The target is an anti-sigma factor antagonist from Sphingobacteriaceae.

Target sequence: MIEIYKHENYCVLKIGKSEANLELADSLKNAVSATIEKGHIFIIVDFKQVDYVDSTFLAALVSALKEAMKHKGDIAVARLNKHIEHLFRLVRMDKVLMIFPDLPESFTGSFGRNSGGQS

Starting minibinder sequence: MSLEEELRRLPRYYAVAQALLALWRLIKDPEDKKYFSKMRKEFVRDFRPLYEKLKDYIPNPEEFERIIEKLEKIP

The predicted pose of the binder on its target:
Amino acid sequence: MIEIYKHENYCVLKIGKSEANLELADSLKNAVSATIEKGHIFIIVDFKQVDYVDSTFLAALVSALKEAMKHKGDIAVARLNKHIEHLFRLVRMDKVLMIFPDLPESFTGSFGRNSGGQS
Amino acid sequence: MSLEEELRRLPRYYAVAQALLALWRLIKDPEDKKYFSKMRKEFVRDFRPLYEKLKDYIPNPEEFERIIEKLEKIP
Repeated sequence: MIEIYKHENYCVLKIGKSEANLELADSLKNAVSATIEKGHIFIIVDFKQVDYVDSTFLAALVSALKEAMKHKGDIAVARLNKHIEHLFRLVRMDKVLMIFPDLPESFTGSFGRNSGGQS
Repeated sequence: MSLEEELRRLPRYYAVAQALLALWRLIKDPEDKKYFSKMRKEFVRDFRPLYEKLKDYIPNPEEFERIIEKLEKIP
């Protein structure tokens, strides 16, 4: 159950379940592919409603990121709770994609804008 | 894609590889391991050729070789 919204210059994929696990992995990949097919290559996955993720969902997120990168796009995540953010850092996902505390005004890629550490 | 653009992408592939190795250590369920291994094979299928194309242009090729080999050894 992943809801897709256009927001500013990117699309939001909002996870509608409290647990993001293997059962949602295909839904995530399909939502990302569908969004890219429509020409929206900058995507933020919104974890506002998510209490728990597992490593298989994180692996699915990496697979989805690879697809976006092939189309010169990018994926970031937003609104992680403290527990999930800790897991991201533990497995170095914070080095792979941006983590936003709230949905930003714009998103055009992690390395295009943030490679120099500017804010 | 130009050589310069590919070189700019290579460090992100390395970061992803590190994350995948870290994730593998956390997976216990056999079905989850199968899902991960399939996705990891797809990633390596892209990463290995990119590294081989670029390895003479980077300062630390042995570091990349080691991490790719670790991913390739996942069952």

All structures here are computed, and the effect of each substitution is inferred from those predictions rather than measured.

The starting binder serves as the reference until a design improves on it. Its R12, in helix 1, touches target L65, M69 and F111, forms a salt bridge with D74 and hydrogen-bonds to the backbone of V96. Is predicted binding lower or higher after R12I? Lower. The model cannot place this design with confidence, plausibly because isoleucine can supply neither polar interaction.

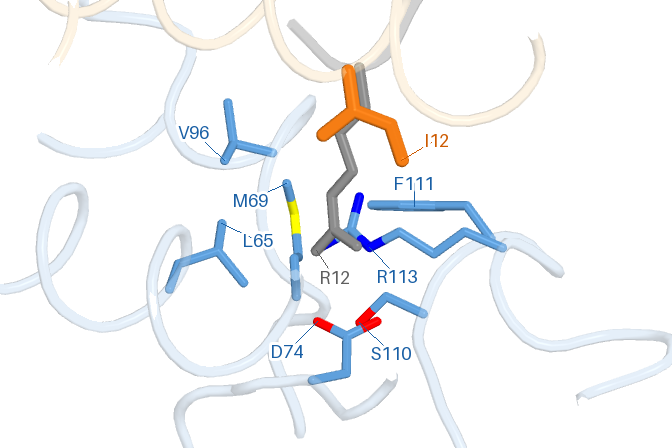
R12I near target L65, M69, D74 and V96, with the old side chain in gray, the new one in orange and target residues in blue. In every panel, a dashed line is a polar contact in that particular model; the text goes by what most predictions agree on, which may be fewer bonds.

Binder A22, in helix 1, rests against target V91. What would you expect from A22R? Expect roughly unchanged binding. The arginine keeps V91 and reaches target R92, but the nearby positive charges may cancel any benefit. The reference stays.

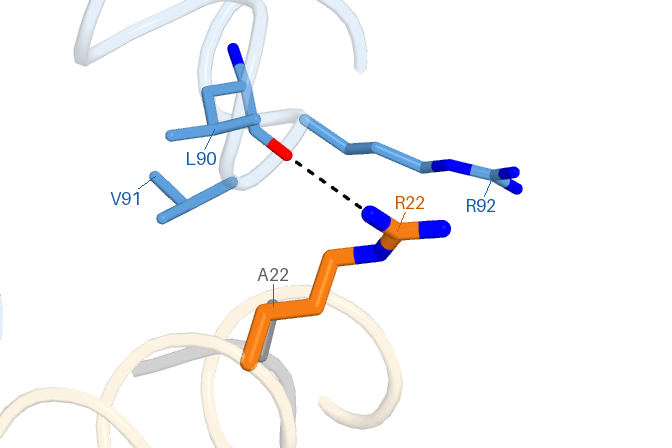
A22R near target L90, V91 and R92.

Binder D46, in helix 2, lies against target K66 and forms salt bridges with K66 and K70. Does D46Q lose or gain affinity? It is predicted to lose a great deal. No reliable arrangement of the complex emerges, suggesting that a neutral amide cannot replace the negative charge beside these lysines.

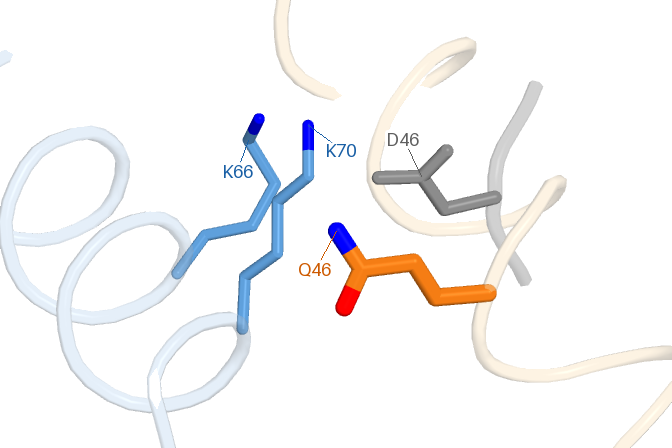
D46Q near target K66 and K70.

Binder L23, in helix 1, contacts target S55, L58 and V91. Does L23M help or harm binding? It helps greatly in the prediction. Methionine keeps L58 and V91 and trades S55 for M93, while binder Q18 gains a hydrogen bond to target R92. The longer, flexible side chain probably fits this hydrophobic patch better. This design becomes the reference.

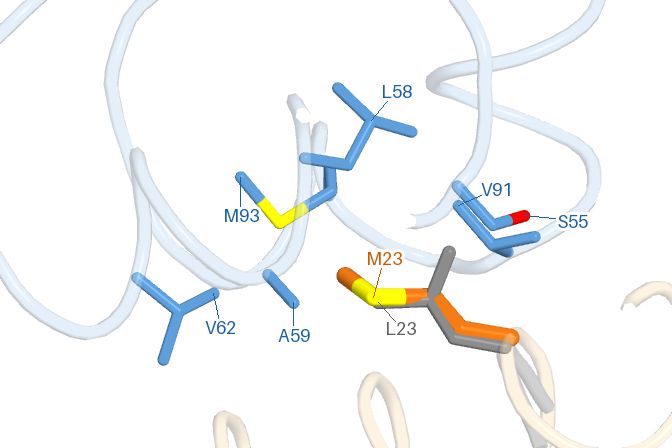
L23M near target S55, L58, V91 and M93.

With M23 in place, binder A22 still touches target V91. Is predicted binding now lower or higher after A22R? Neither; it is essentially the same. Arginine hydrogen-bonds to the backbone of target L90 but again sits by the like-charged R92. Binder Q18 and L26 also lose packing against target R92 and V91, respectively. Gains and losses seem to balance, and A22 stays.

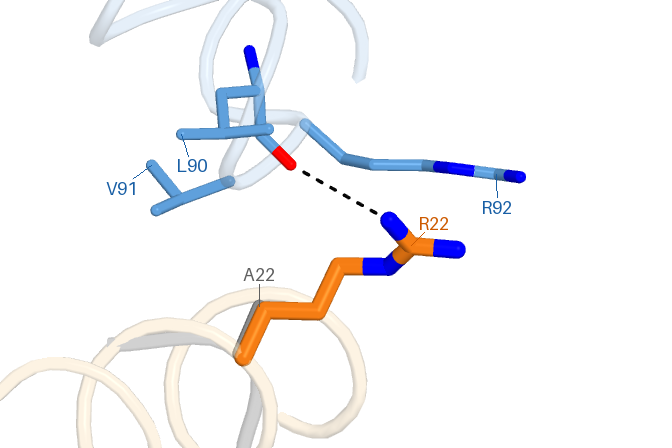
A22R in the M23 design, near target L90, V91 and R92.

Binder M39, in helix 2, lies against target K29 and A59. What would you expect from M39D? Expect much weaker binding. The model finds no convincing placement for the binder. A short, charged side chain is probably a poor substitute for methionine's nonpolar reach toward A59.

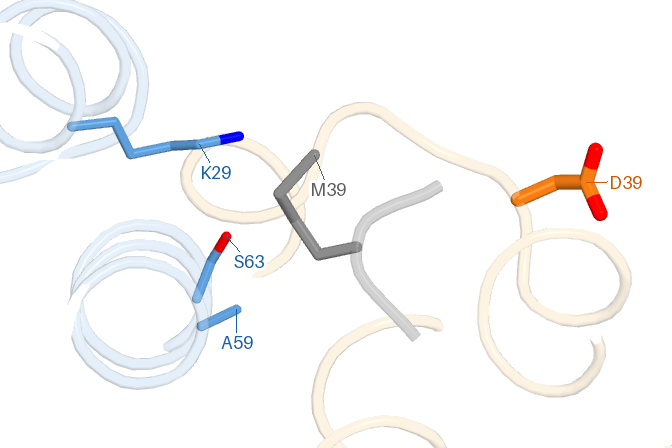
M39D, laid onto the earlier design's pose, near target K29, A59 and S63.

Binder I27, in the loop after helix 1, touches target S55. Does I27N lose or gain affinity? It loses heavily in the model. Asparagine does hydrogen-bond to S55, and binder L26 picks up target L90. A hydrogen bond that water could equally supply may be poor compensation for isoleucine's nonpolar bulk.

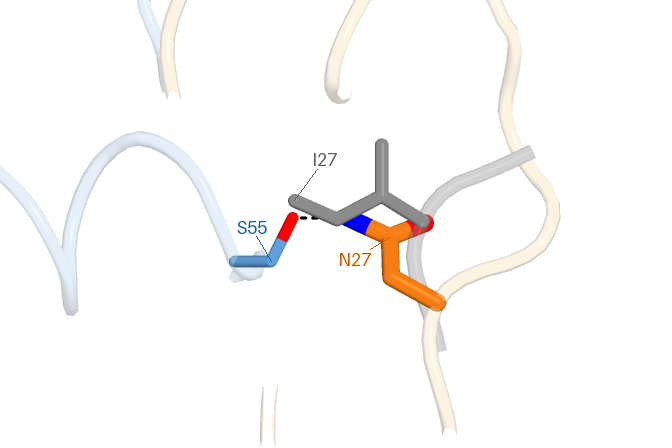
I27N beside target S55.

Binder P11, in helix 1, has no consistent contact with the target. Does P11Y help or harm binding? It is predicted to help. Tyrosine makes no lasting contact either, but binder V16, A19 and M23 gain contacts with target V62, R92 and S55, respectively. Proline disrupts helical hydrogen bonding, so its removal may let the helix settle better. This design becomes the reference, carrying P11Y and L23M.

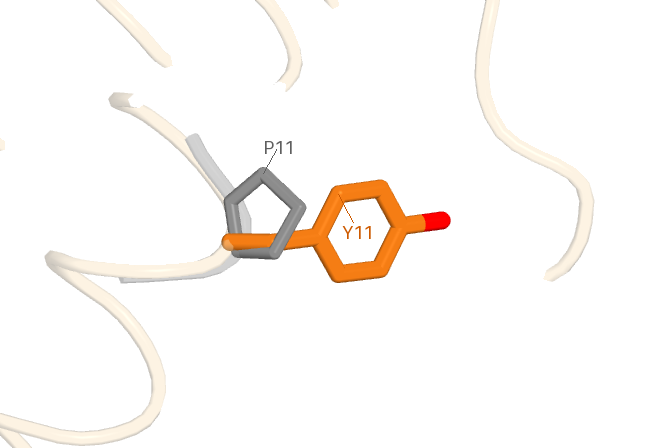
P11Y, with no target residue close enough to be drawn.

In this reference, binder R12 touches target L65 and M69 and bonds to D74 and the V96 backbone. Is predicted binding lower or higher after R12K? Lower. Lysine keeps all those partners, so the local contacts do not explain the drop. Elsewhere, binder M39 gains target S63, but Q18 loses its hydrogen bond to target R92 and Y35 loses target T56. Arginine's broad, flat tip may hold the binder in a better position.

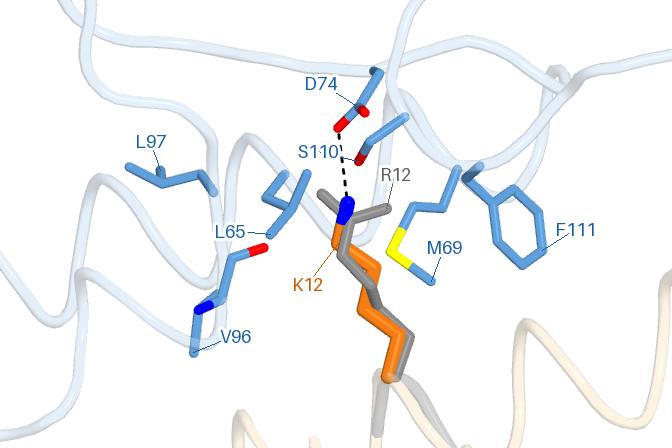
R12K near target L65, M69, D74 and V96.

Binder R12 therefore remains, with its links to target D74 and V96. What would you expect from R12S? Expect far weaker binding. The predicted placement becomes uncertain. Serine is polar, but it is uncharged and probably too short to reach arginine's partners.

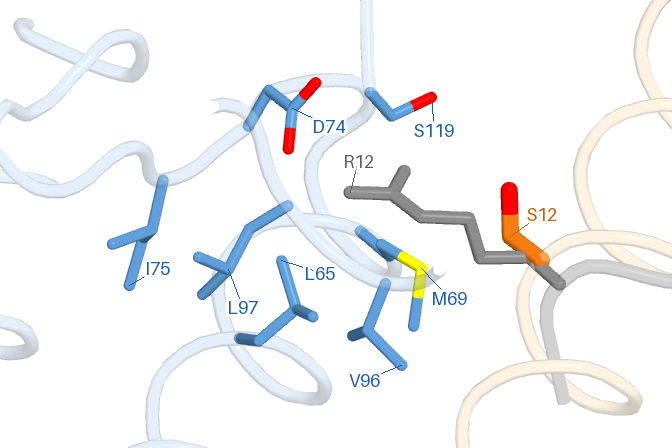
R12S near target L65, M69, D74 and V96.

Binder R12 has the same partners, in a reference that now differs from the start at positions 11 and 23. Does R12I lose or gain affinity here? It is predicted to lose a lot. Isoleucine touches target M69 and R113 but has neither the salt bridge nor the backbone hydrogen bond, and binder R9 loses its packing against M69. Nonpolar contact alone appears insufficient at this site.

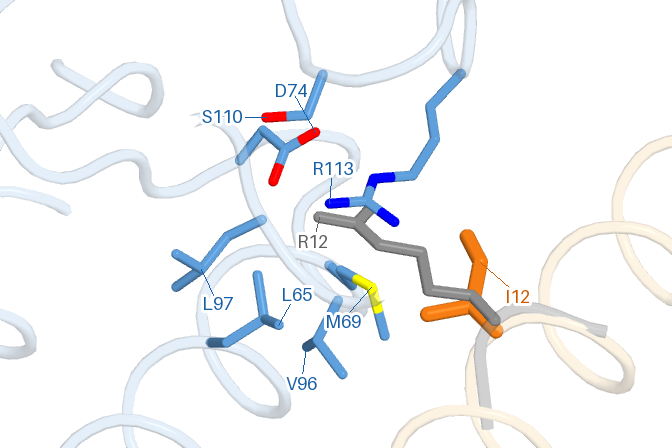
R12I in the Y11 and M23 design, near target M69, D74, V96 and R113.

Binder Y13, in helix 1, rests on target M69. Does Y13R help or harm binding? It harms it severely in the prediction. Arginine only grazes M69, binder R9 loses both its packing and its backbone hydrogen bond to that residue, and binder V16 loses target V62. The ring likely covers M69 better, and a positive charge may be unwelcome near target K66 and K70.

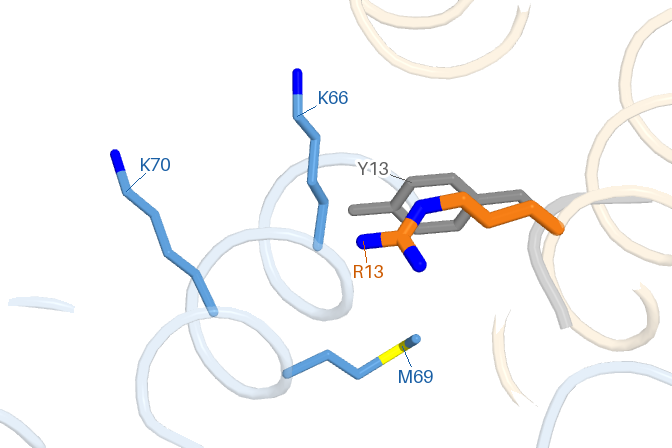
Y13R near target K66, M69 and K70.

Binder M23 now contacts target S55, L58, V91 and M93. Is predicted binding lower or higher after M23L, which restores the original residue? Much lower. Leucine keeps the first three but misses M93, and a few contacts shift elsewhere. This mirrors the L23M result and supports the idea that reaching M93 matters.

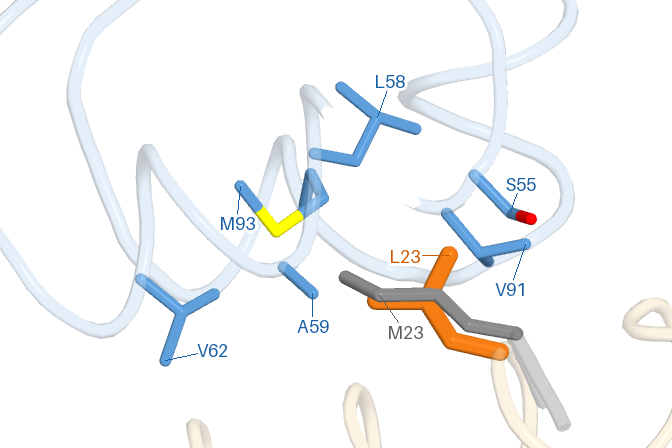
M23L near target S55, L58, V91 and M93.

Binder A15, in helix 1, only brushes target K95 and V96. What would you expect from A15G? Expect much weaker binding. Glycine keeps just a faint contact with V96, while binder R9 loses its hold on target M69 and Q18 loses its hydrogen bond to target R92. Glycine tends to destabilize helices, which may explain why removing one methyl group has such wide effects.

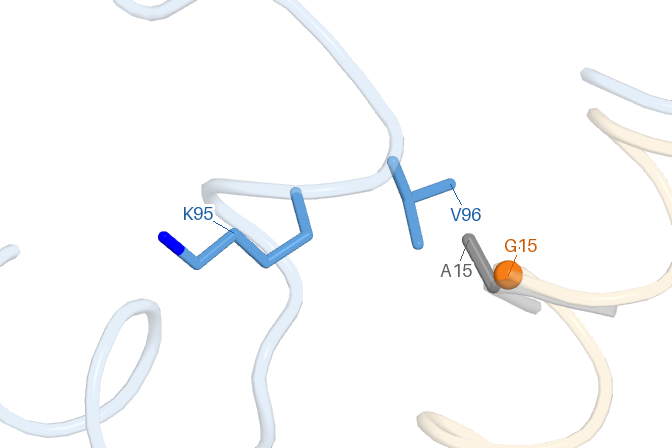
A15G near target K95 and V96.

Binder L20, in helix 1, makes only marginal contact with target V62. Does L20I lose or gain affinity? It gains in the model. Isoleucine's contact is just as light, so it offers no direct explanation. Binder E5 gains a salt bridge with target K72, and Y35 and M39 gain target A59 and V62, respectively. Meanwhile, binder R9 loses its backbone hydrogen bond to target M69, R12 loses target L65 and V16 loses V62. The altered branching may reseat the helices. This design becomes the reference, adding L20I to P11Y and L23M.

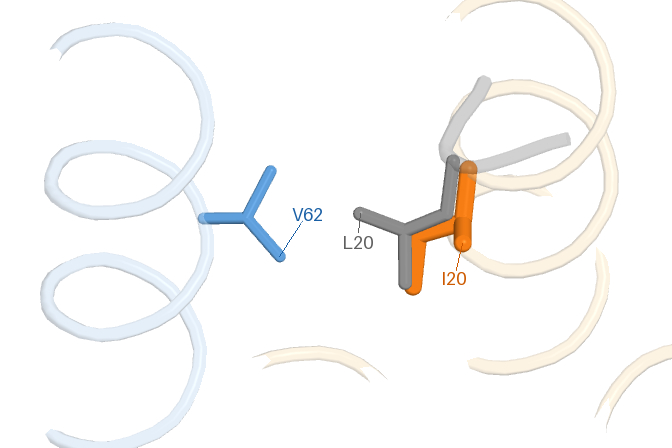
L20I beside target V62.

Binder Y13 now lies against both target K66 and M69. Does Y13I help or harm binding? It is predicted to harm it. Isoleucine keeps M69 but not K66. Binder D46 also loses its packing against K66, and E5 loses its salt bridge with target K72. Together with Y13R, this suggests that nonpolar contact is useful here but that the larger ring provides it better.

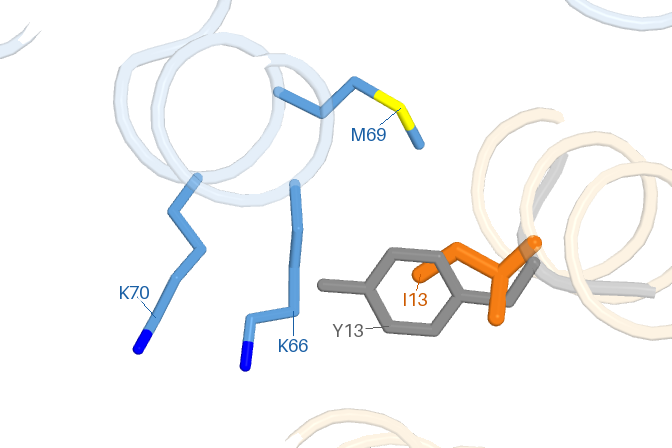
Y13I near target K66, M69 and K70.

Binder M39 now touches target A59 and V62. Is predicted binding lower or higher after M39D in this setting? Far lower. Aspartate forms a salt bridge with target K29 but gives up both nonpolar contacts. Binder M1 and E5 also lose target K72, and Y13 loses target K66. The new charge pair apparently cannot make up for the lost packing.

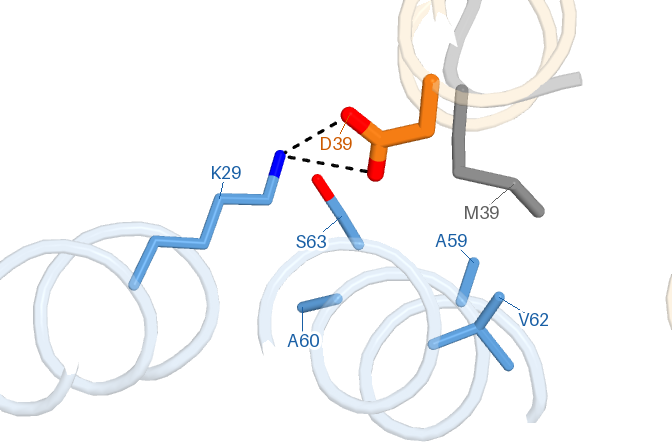
M39D near target K29, A59 and V62.

The best design overall carries P11Y, L20I and L23M. It has a confidently modelled interface and is predicted to bind far better than the starting binder.

Final sequence: MSLEEELRRLYRYYAVAQAILAMWRLIKDPEDKKYFSKMRKEFVRDFRPLYEKLKDYIPNPEEFERIIEKLEKIP

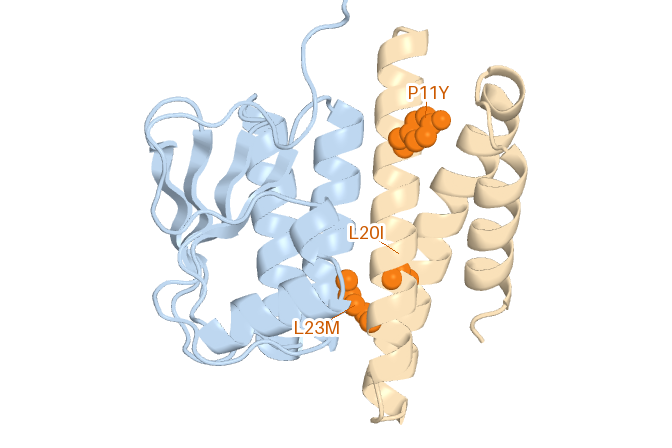
The final complex, with the target in pale blue, the binder in pale orange and the side chains that differ from the start as orange spheres.

Against this target, the predictions favor two charged anchors on the binder. Arginine at 12 engages target D74 and the V96 backbone, and even lysine falls short there. A negative charge at 46 pairs with target K66 and K70.

They also favor well-fitted nonpolar surfaces: methionine at 23 for target L58, V91 and M93, methionine at 39 for A59 and V62, tyrosine at 13 for K66 and M69, and isoleucine at 27 beside S55. At the margins of the interface, tyrosine at 11, alanine at 15 and isoleucine at 20 are preferred, probably for how they shape or seat helix 1. Position 22 tolerates arginine but gains nothing from it.

The predictions argue against neutralizing either anchor, placing proline at 11 or glycine at 15, adding positive charge at 13, or trading nonpolar bulk at 27 or 39 for a hydrogen bond or salt bridge.